The target is protease synthase and sporulation negative regulatory protein PAI 1, from Bacillales.

Target sequence: MIRAGTIDDIASVQEIAHVSWVDTYEGIIPPTVQKQFLDKSYSTPMMEMRLKKTIVLLAFHDAEPVGFANFTRVDEDGDAELIALYLKPEFQRNGYGKQLLSSGLSHLKEGSQLFVYVESKNEKGRKFYERNGFELVEEFEEVFEGYPLQTAKYIYYLKTPVL

Starting binder sequence: SQLSHSKRKAKLYEVIKKNKNGDEIVKESRKIMKEEGDDKSIDEVYFLLFLVAESRGLFFFFFS

Backbone model:
């Protein structure tokens, strides 16, 4: 099922991030870059800050942690962002992604809109968001340190826009 | 008054794009936040930068 993460869940989140990145970013992000980023961004101190300052939700198959999602809280402009949504590869077709998203939306009820940025080549991720009510806002390419980056920005309206 | 999280993240995104190494990125980000009246610890600055980098696909900014 879905519940909020605690400090006891840090190792599980770290494992899910590692195994899901290998599958998600094969051919997109080199393995050395994956390890370097994950070691820093998902370090225990950084995980403690995520748990304290953002919304971290875990999905379980029985007692096994199989996925997580990380959302910002709603800000003063009514904006929130889905920072990360990852599942262990063997659990991806079992509805956990939609459950994590639905649980996250329940924490964002006072918001106006939710944004997510997806690597343009991540076809699975893009299809998931499009199937779940996200709309493409823009797609842009930038060169960073000689490496071209293509990003698709999606929006989910948390409220019906007022005319 | 302080910037909203979304506006602060947009500024941090631009800092990451403009600068060539992690030390410069952190220094400039901390300067911007301090000028906005938000004197965060260096660990909290790294935290915000990692979140922006992860969501926006800027995975390389910690390579020196």
């Amino acid at each position: 099922m879905i519940r909020a993460g605690t400090i006891d869940d840090i190792a599980s989140v770290q494992e899910i991030a590692h195994v899901s990145w290998v599958d998600t970013y094969e051919g997109i992000i080199p393995p050395t870059v994956q390890k370097q980023f994950l070691d820093k961004s998902y370090s225990t101190p950084m995980m403690e800050m995520r748990l304290k300052k953002t919304i971290v939700l875990l999905a379980f198959h029985d007692a096994e942690p199989v996925g997580f999602a990380n959302f910002t809280r709603v800000d003063e402009d009514g904006d929130a962002e889905l920072i990360a949504l990852y599942l262990k590869p063997e659990f991806q077709r079992n509805g956990y992604g939609k459950q994590l998203l639905s649980s996250g939306l329940s924490h964002l009820k006072e918001g106006s809109q939710l944004f997510v940025y997806v690597e343009s080549k991540n076809e699975k991720g893009r299809k998931f968001y499009e199937r779940n009510g996200f709309e493409l806002v823009e797609e842009f390419e930038e060169v960073f340190e000689g490496y071209p980056l293509q990003t698709a920005k999606y929006i989910y309206y948390l409220k019906t826009p007022v005319l | 008054s302080q910037l909203s999280h979304s506006k602060r993240k947009a500024k941090l995104y631009e800092v990451i794009k403009k600068n060539k190494n992690g030390d410069e990125i952190v220094k400039e980000s901390r300067k911007i936040m301090k000028e906005e009246g938000d004197d965060k610890s260096i660990d909290e600055v790294y935290f915000l930068l990692f979140l922006v980098a992860e969501s926006r696909g800027l995975f390389f900014f910690f390579f020196s």

All structures and binding effects described here are computed predictions, not measurements.

## Variant 1: positions 13, 47 and 59

The binder changes Y to S at position 13, F to N at position 47 and F to H at position 59. Y13 hydrogen-bonds to target E142, F47 lies against target M46, M49, R50 and K53, and F59 meets target W21, I29 and F37.

The result is a large predicted loss, so the starting design stays. No reliable pose emerges. Stripping hydrophobic rings from separate patches is a plausible cause, though the changes cannot be judged individually.

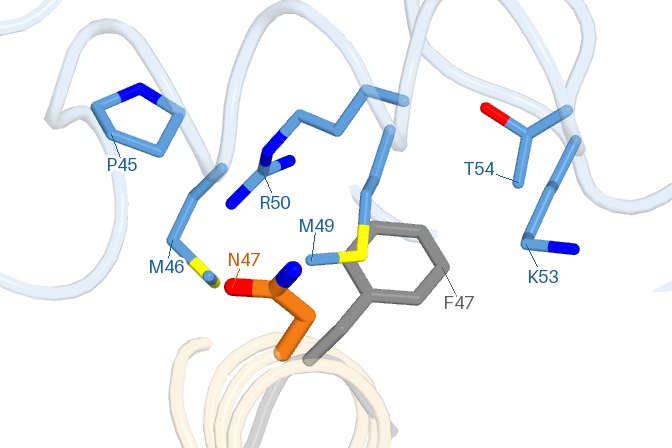
F to N at position 47, overlaid on the earlier pose near target M46, M49, R50 and K53, with the old side chain gray, the new one orange and target residues blue. Here and below, any dashes link polar atoms that lie close in one sampled model; the text follows the consensus of the predictions, so the two can differ.

## Variant 2: position 5

The change is H to N at position 5, in the binder's first helix, where H5 rests against target D75.

It is predicted to be harmless but is not kept. N5 still reaches target D75, which may be all this site needs for now, although binder K7 loses its salt bridge to target D77.

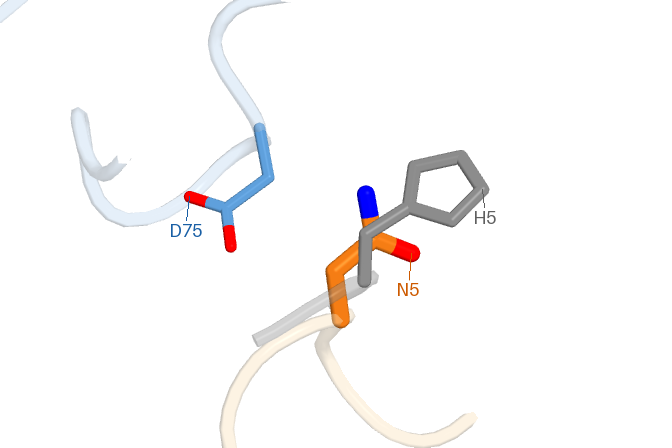
H to N at position 5, beside target D75.

## Variant 3: position 43

In the binder's third helix, D to E at position 43 lengthens a side chain that only grazes target M46 and M49.

Predicted performance is level, and the starting design stays. E43 settles against both methionines, but a charged side chain probably gains little from such nonpolar neighbors.

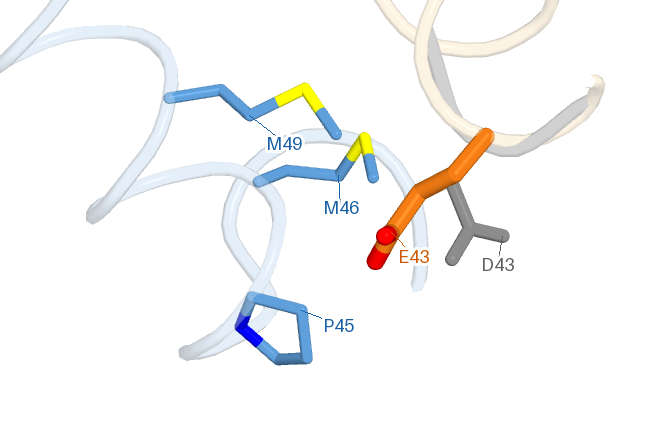
D to E at position 43, near target P45, M46 and M49.

## Variant 4: positions 16, 59 and 60

This variant combines I to T at position 16, F to M at position 59 and F to W at position 60. I16 touches target F144, F59 covers target W21, I29 and F37, and F60 meets target V33, F144 and Y147.

It underperforms in silico and is dropped. M59 and W60 retain those partners, with W60 adding target P30, but T16 has no steady contact and binder K17 loses its salt bridge to target E142. Either a looser first helix or the missing ring at position 59 could contribute.

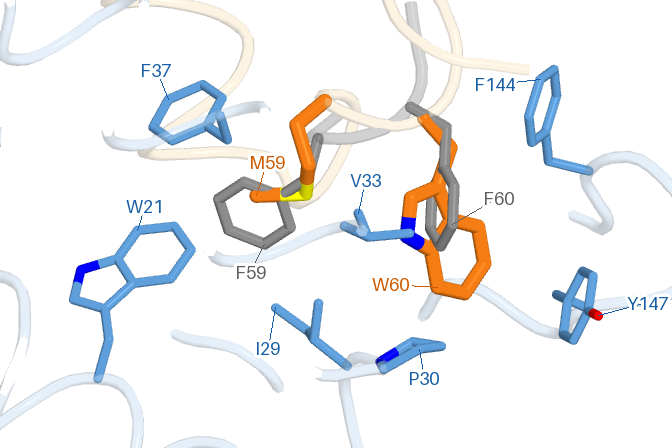
F to W at position 60 and F to M at position 59, among target W21, I29, V33, F37 and F144.

## Variant 5: position 62

F to Y at position 62 adds a hydroxyl in the binder's terminal loop, where F62 brushes target K40.

The change is predicted to be neutral and is not adopted. Y62 skims target Q36 instead, while binder F63 loses that partner. So marginal a position probably has little preference between the rings.

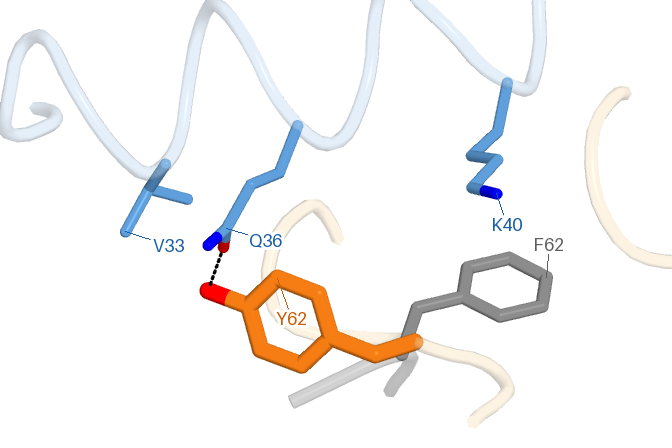
F to Y at position 62, near target V33, Q36 and K40.

## Variant 6: position 48

Next comes L to Y at position 48, a third-helix site with no steady target contact.

A predicted gain makes this the best design so far. Y48 only grazes target K53, which hardly explains the result. Farther away, binder H5 gains contact with target T72, a backbone hydrogen bond with target D75 and a hydrogen bond to target E81, while binder R56 loses its hydrogen bond to target Y117. The larger ring may act indirectly, adjusting how the binder sits.

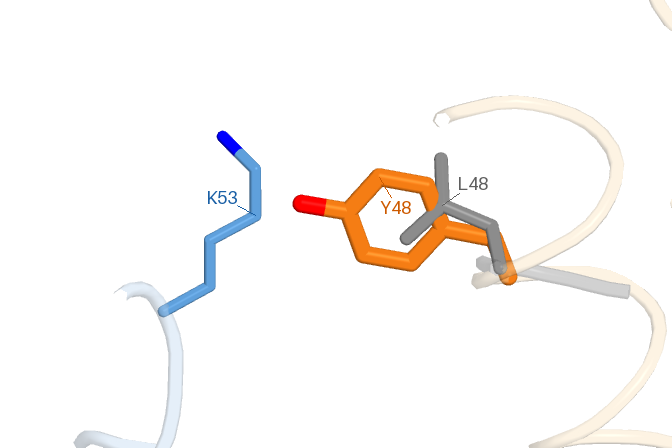
L to Y at position 48, beside target K53.

## Variant 7: position 54

The change is E to F at position 54, in the third helix. E54 lies against target F37 and Y42, hydrogen-bonds to target Y42 and Y86, and forms a salt bridge with target R50.

This is predicted to be very harmful, and E54 stays. The pose shifts, leaving F54 against target F37 and F144. A phenyl ring cannot replace a carboxylate's polar bonds, which likely hold the helix in place.

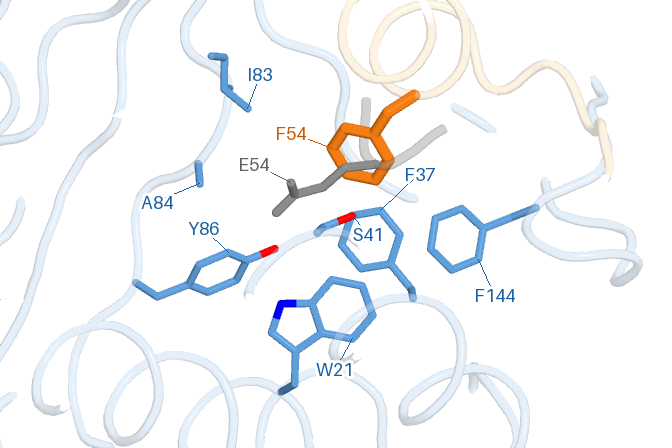
E to F at position 54, among target W21, F37, Y86 and F144.

## Variant 8: position 4

S to H at position 4 alters the binder's opening loop, where S4 touches target D75 and E76 and hydrogen-bonds to target D77.

The variant shows a predicted loss and is set aside. H4 hydrogen-bonds to target E76 instead, but neighboring H5 loses target T72 and E81, and binder K40 approaches the like-charged target K53. The added bulk may pull H5 from a useful position.

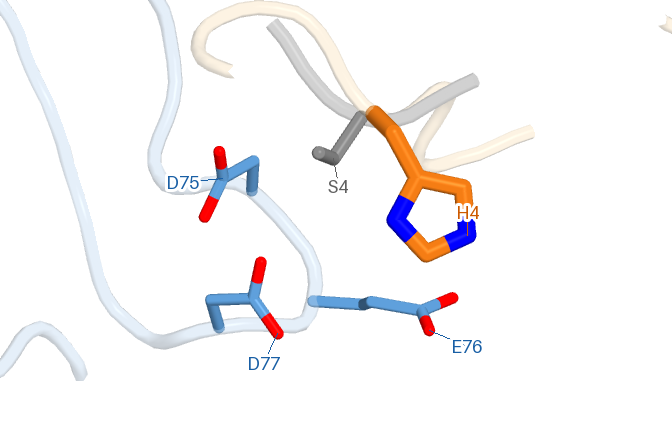
S to H at position 4, beside target D75, E76 and D77.

## Variant 9: positions 4, 44, 54 and 63

S to H at position 4 and E to F at position 54 return, with E to L at position 44 and F to Y at position 63. S4 meets the target's acidic loop, D75 to D77. E44 and E54 form salt bridges with target K53 and R50 respectively, and F63 touches target Q36, F37 and K40.

The combination underperforms badly in silico and is discarded. It has no dependable pose. Replacing E54 could suffice as an explanation, given variant 7, so little can be learned about positions 44 and 63.

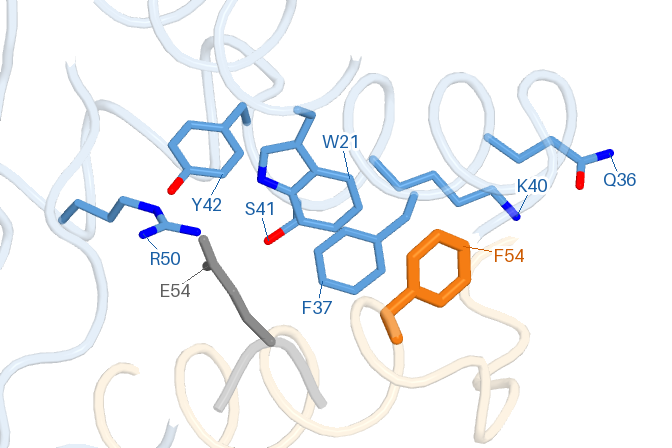
E to F at position 54, overlaid on the earlier pose near target F37, Y42 and R50.

## Variant 10: positions 16, 44 and 63

The changes are I to L at position 16, E to W at position 44 and F to Y at position 63. I16 contacts target F144, E44 pairs with target K53, and F63 lies along target Q36, F37 and K40.

Together they are predicted to be harmful, and none is kept. L16 has no steady contact, W44 leans on target M49 without the salt bridge, and Y63 merely brushes target K40. Each site gives something up, so any could be responsible.

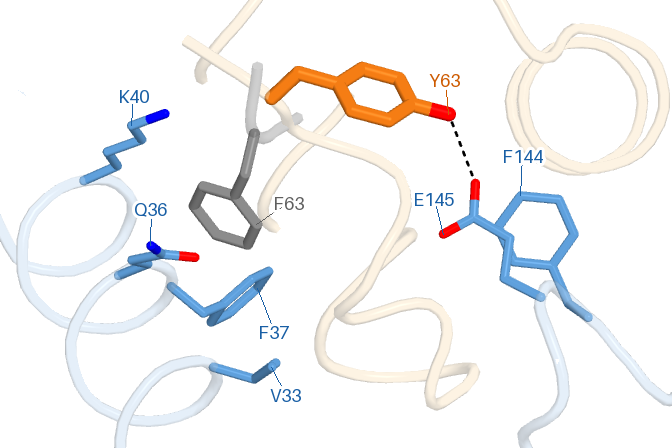
F to Y at position 63, near target Q36, F37 and K40.

## Variant 11: positions 43, 47, 57 and 61

Here the binder takes D to P at position 43, F to Y at position 47, G to A at position 57 and F to Y at position 61. D43 touches target M49, F47 covers target M46, M49, R50 and K53, G57 grazes target L149, and F61 meets target F144.

A large predicted loss rules the set out. No trustworthy pose is available to explain it. Proline might distort the third helix, the hydroxyl at position 47 might suit its patch poorly, or the loop might need glycine's flexibility.

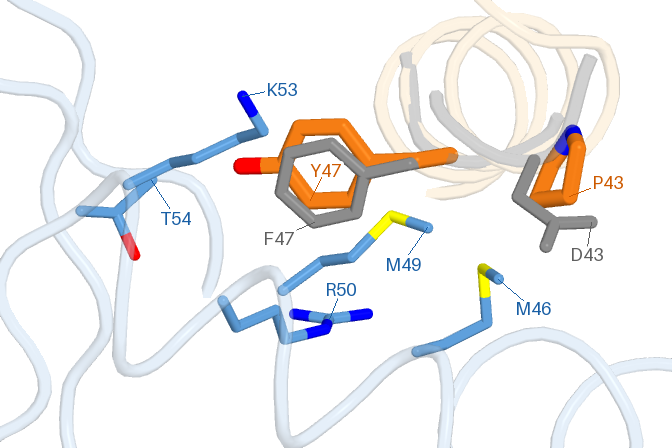
F to Y at position 47 and D to P at position 43, near target M46, M49, R50 and K53.

## Variant 12: position 50

F to N at position 50 replaces a third-helix ring that rests on target K40, S41 and M46.

The swap is predicted to be harmless, though it is not carried forward. N50 keeps only target S41, while binder Y46 takes up contact with target M46. The ring seems dispensable, perhaps because this neighbor compensates.

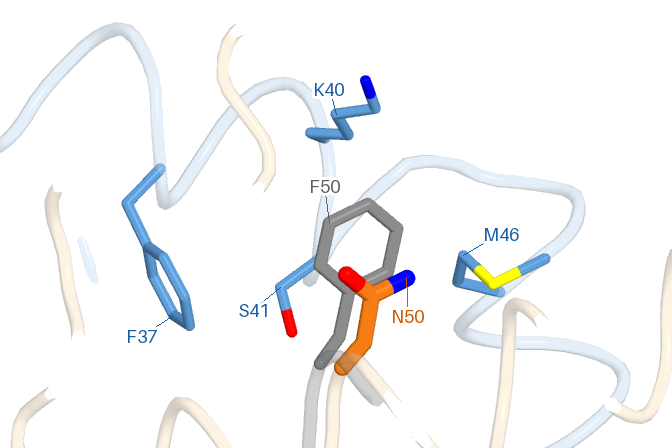
F to N at position 50, near target F37, K40, S41 and M46.

## Variant 13: positions 4, 50 and 62

This variant joins S to E at position 4, F to W at position 50 and F to H at position 62. S4 sits against the target's acidic loop, F50 touches target K40, S41 and M46, and F62 skims target K40.

It is predicted to be very harmful and is dropped. Without a reliable pose, the reasons are guesses: E4 may be repelled by the acidic loop, or W50 may be too bulky for a site that tolerates a smaller residue.

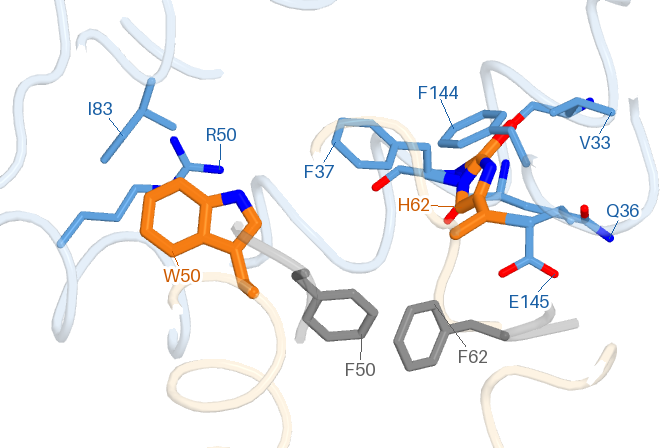
F to W at position 50 and F to H at position 62, with target Q36, F37, R50 and F144.

## Variant 14: position 54

E to K at position 54 reverses the charge of the side chain that pairs with target R50 and hydrogen-bonds to target Y42 and Y86.

The predicted loss is large, so E54 remains. The binder cannot be placed with confidence, but lysine would presumably be repelled by target R50. Together with variant 7, this suggests that the site favors a carboxylate.

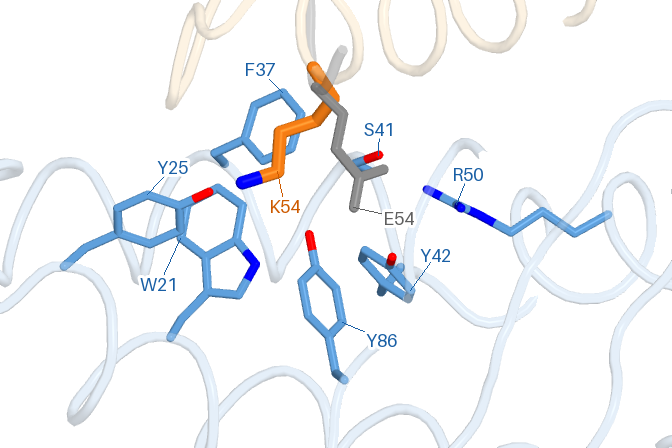
E to K at position 54, overlaid on the earlier pose near target Y42, R50 and Y86.

## Variant 15: positions 50, 56, 59 and 60

The changes are F to L at position 50, R to L at position 56, F to Y at position 59 and F to N at position 60. F50 meets target K40, S41 and M46. R56 lies on target Y117 and F140 and pairs with target E142. F59 covers target W21, I29 and F37, while F60 touches target V33 and Y147.

The variant outperforms the best design so far in silico and replaces it. L50 keeps the same partners, L56 retains target Y117, and N60 makes only glancing contact. Y59 preserves its hydrophobic contacts and adds a hydrogen bond to target E119, while binder E54 gains one to target S41. The new hydroxyl is an appealing explanation, but no variant isolates it.

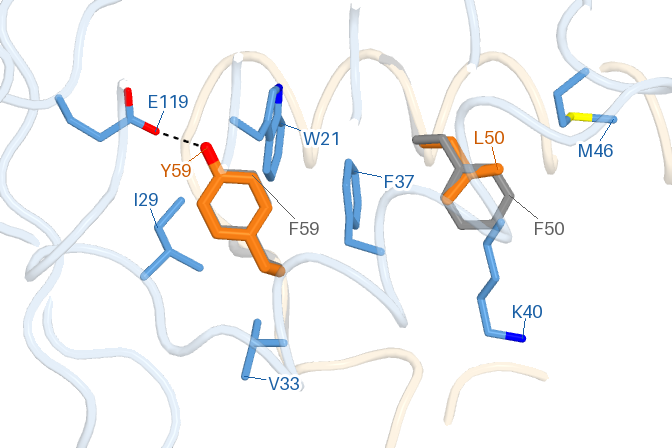
F to Y at position 59 and F to L at position 50, among target W21, F37, M46 and E119.

## Variant 16: position 5

H to N at position 5 is tried again. H5 now touches target T72 and D75, with a backbone hydrogen bond to the latter and a hydrogen bond to target E81.

This time there is a predicted loss, and H5 stays. N5 holds target D75 but misses target T72 and E81. H5 lacked those partners when variant 2 was tried, which probably explains why the same change cost nothing then.

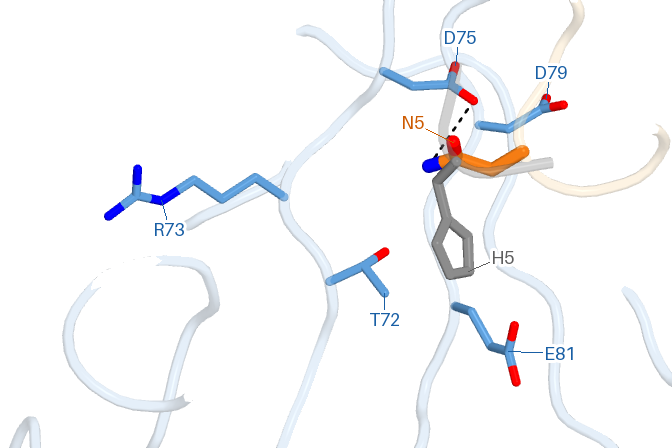
H to N at position 5, near target T72, D75 and E81.

## Variant 17: positions 5, 17 and 61

H to N at position 5 now comes with K to E at position 17 and F to Y at position 61. H5 engages target T72, D75 and E81, K17 forms a salt bridge with target E142, and F61 rests on target F144.

The set underperforms in silico and is not kept. N5 just grazes target D79, E17 has no steady contact, and Y61 still meets target F144. Losing H5 could account for this, with charge reversal near target E142 possibly contributing.

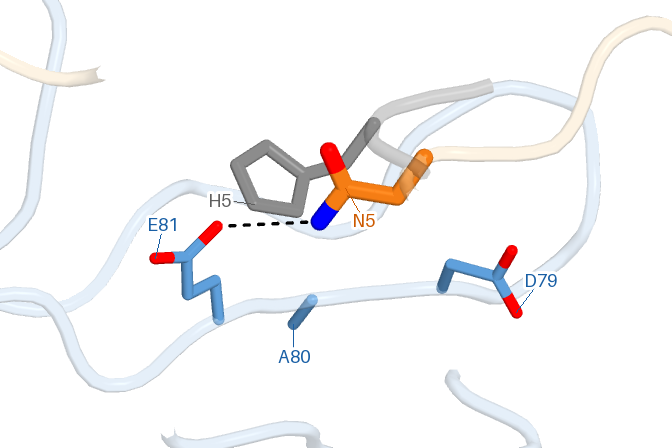
H to N at position 5, with the old binder overlaid on the new pose near target D79, A80 and E81.

## Variant 18: positions 6, 11 and 61

The binder changes S to K at position 6, K to L at position 11 and F to V at position 61. S6 hydrogen-bonds to target D75 and D79, K11 has no steady target contact, and F61 touches target F144.

The combination is predicted to be helpful and becomes the best design so far. K6 forms a salt bridge with target D79, L11 stays off the interface, and V61 scarcely reaches target F144. Binder S4 and H5 lose their hydrogen bonds to the acidic loop. The new charge pair may outweigh those losses, or leucine may stabilize the first helix, but the effects cannot be separated.

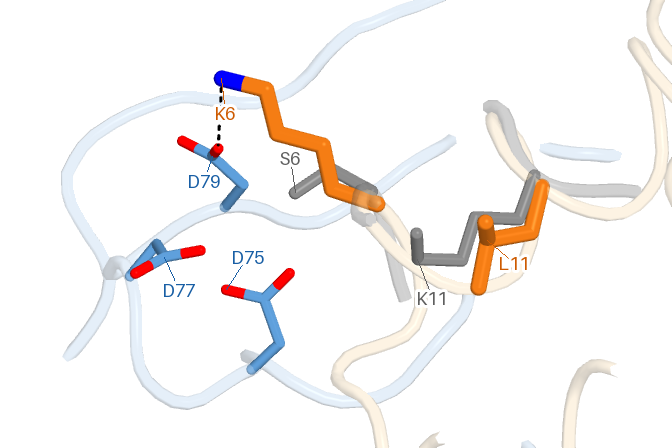
S to K at position 6 and K to L at position 11, with target D75, D77 and D79.

## Variant 19: positions 23, 43 and 62

This variant makes D to E at position 23, D to M at position 43 and F to Y at position 62. D23, in the second helix, has no steady target contact, D43 brushes target M46 and M49, and F62 lies against target K40.

Predicted performance is essentially unchanged, and the changes are left behind. E23 stays clear of the target, M43 nestles against both methionines, and Y62 hydrogen-bonds to target Q36. As in variants 3 and 5, contacts at positions 43 and 62 seem to matter little.

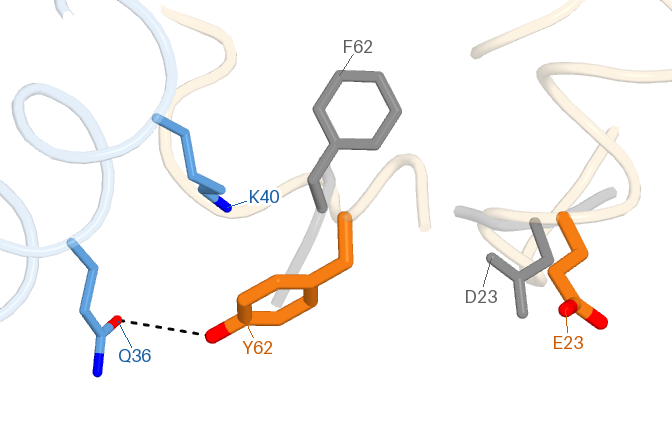
F to Y at position 62 and D to E at position 23, with target Q36 and K40.

## What this target wants from a binder

The best design overall is variant 18, which also carries the changes from variants 6 and 15 and shows a large predicted gain over the start.

Final binder sequence: SQLSHKKRKALLYEVIKKNKNGDEIVKESRKIMKEEGDDKSIDEVYFYLLLVAESLGLYNVFFS

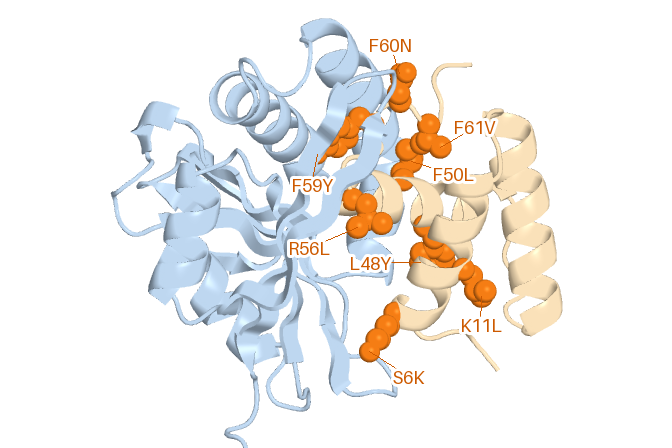
The final complex, with the target pale blue, the binder pale orange and side chains that differ from the start as orange spheres.

The predictions most clearly favor glutamate at binder position 54, paired with target R50 and hydrogen-bonded to nearby hydroxyls. Along the same helix, the modelled interface uses hydrophobic F47 against target M46 and M49, and acidic E44 beside target K53, although both are changed only in combinations. L51, A53 and S55 contact target I83, F37 and E81 respectively but remain untested. Tyrosine at position 48 is favored on its own, apparently indirectly.

Facing the target's acidic surface, the predictions favor hydrogen-bond donors and positive charges in the first helix. Binder H5 and K9 meet target E81, K6 meets target D79, and Y13 meets target E142, with only H5 tested alone. At binder position 59, the favored design has a tyrosine that covers target W21, I29 and F37 while reaching target E119. Large rings appear optional at binder positions 50, 60 and 61.

The predictions argue against a hydrophobic ring or positive charge at position 54, histidine in place of the small S4, and asparagine at position 5 once H5 reaches target E81. More tentatively, they discourage proline in the third helix and acidic side chains facing the target's own acids.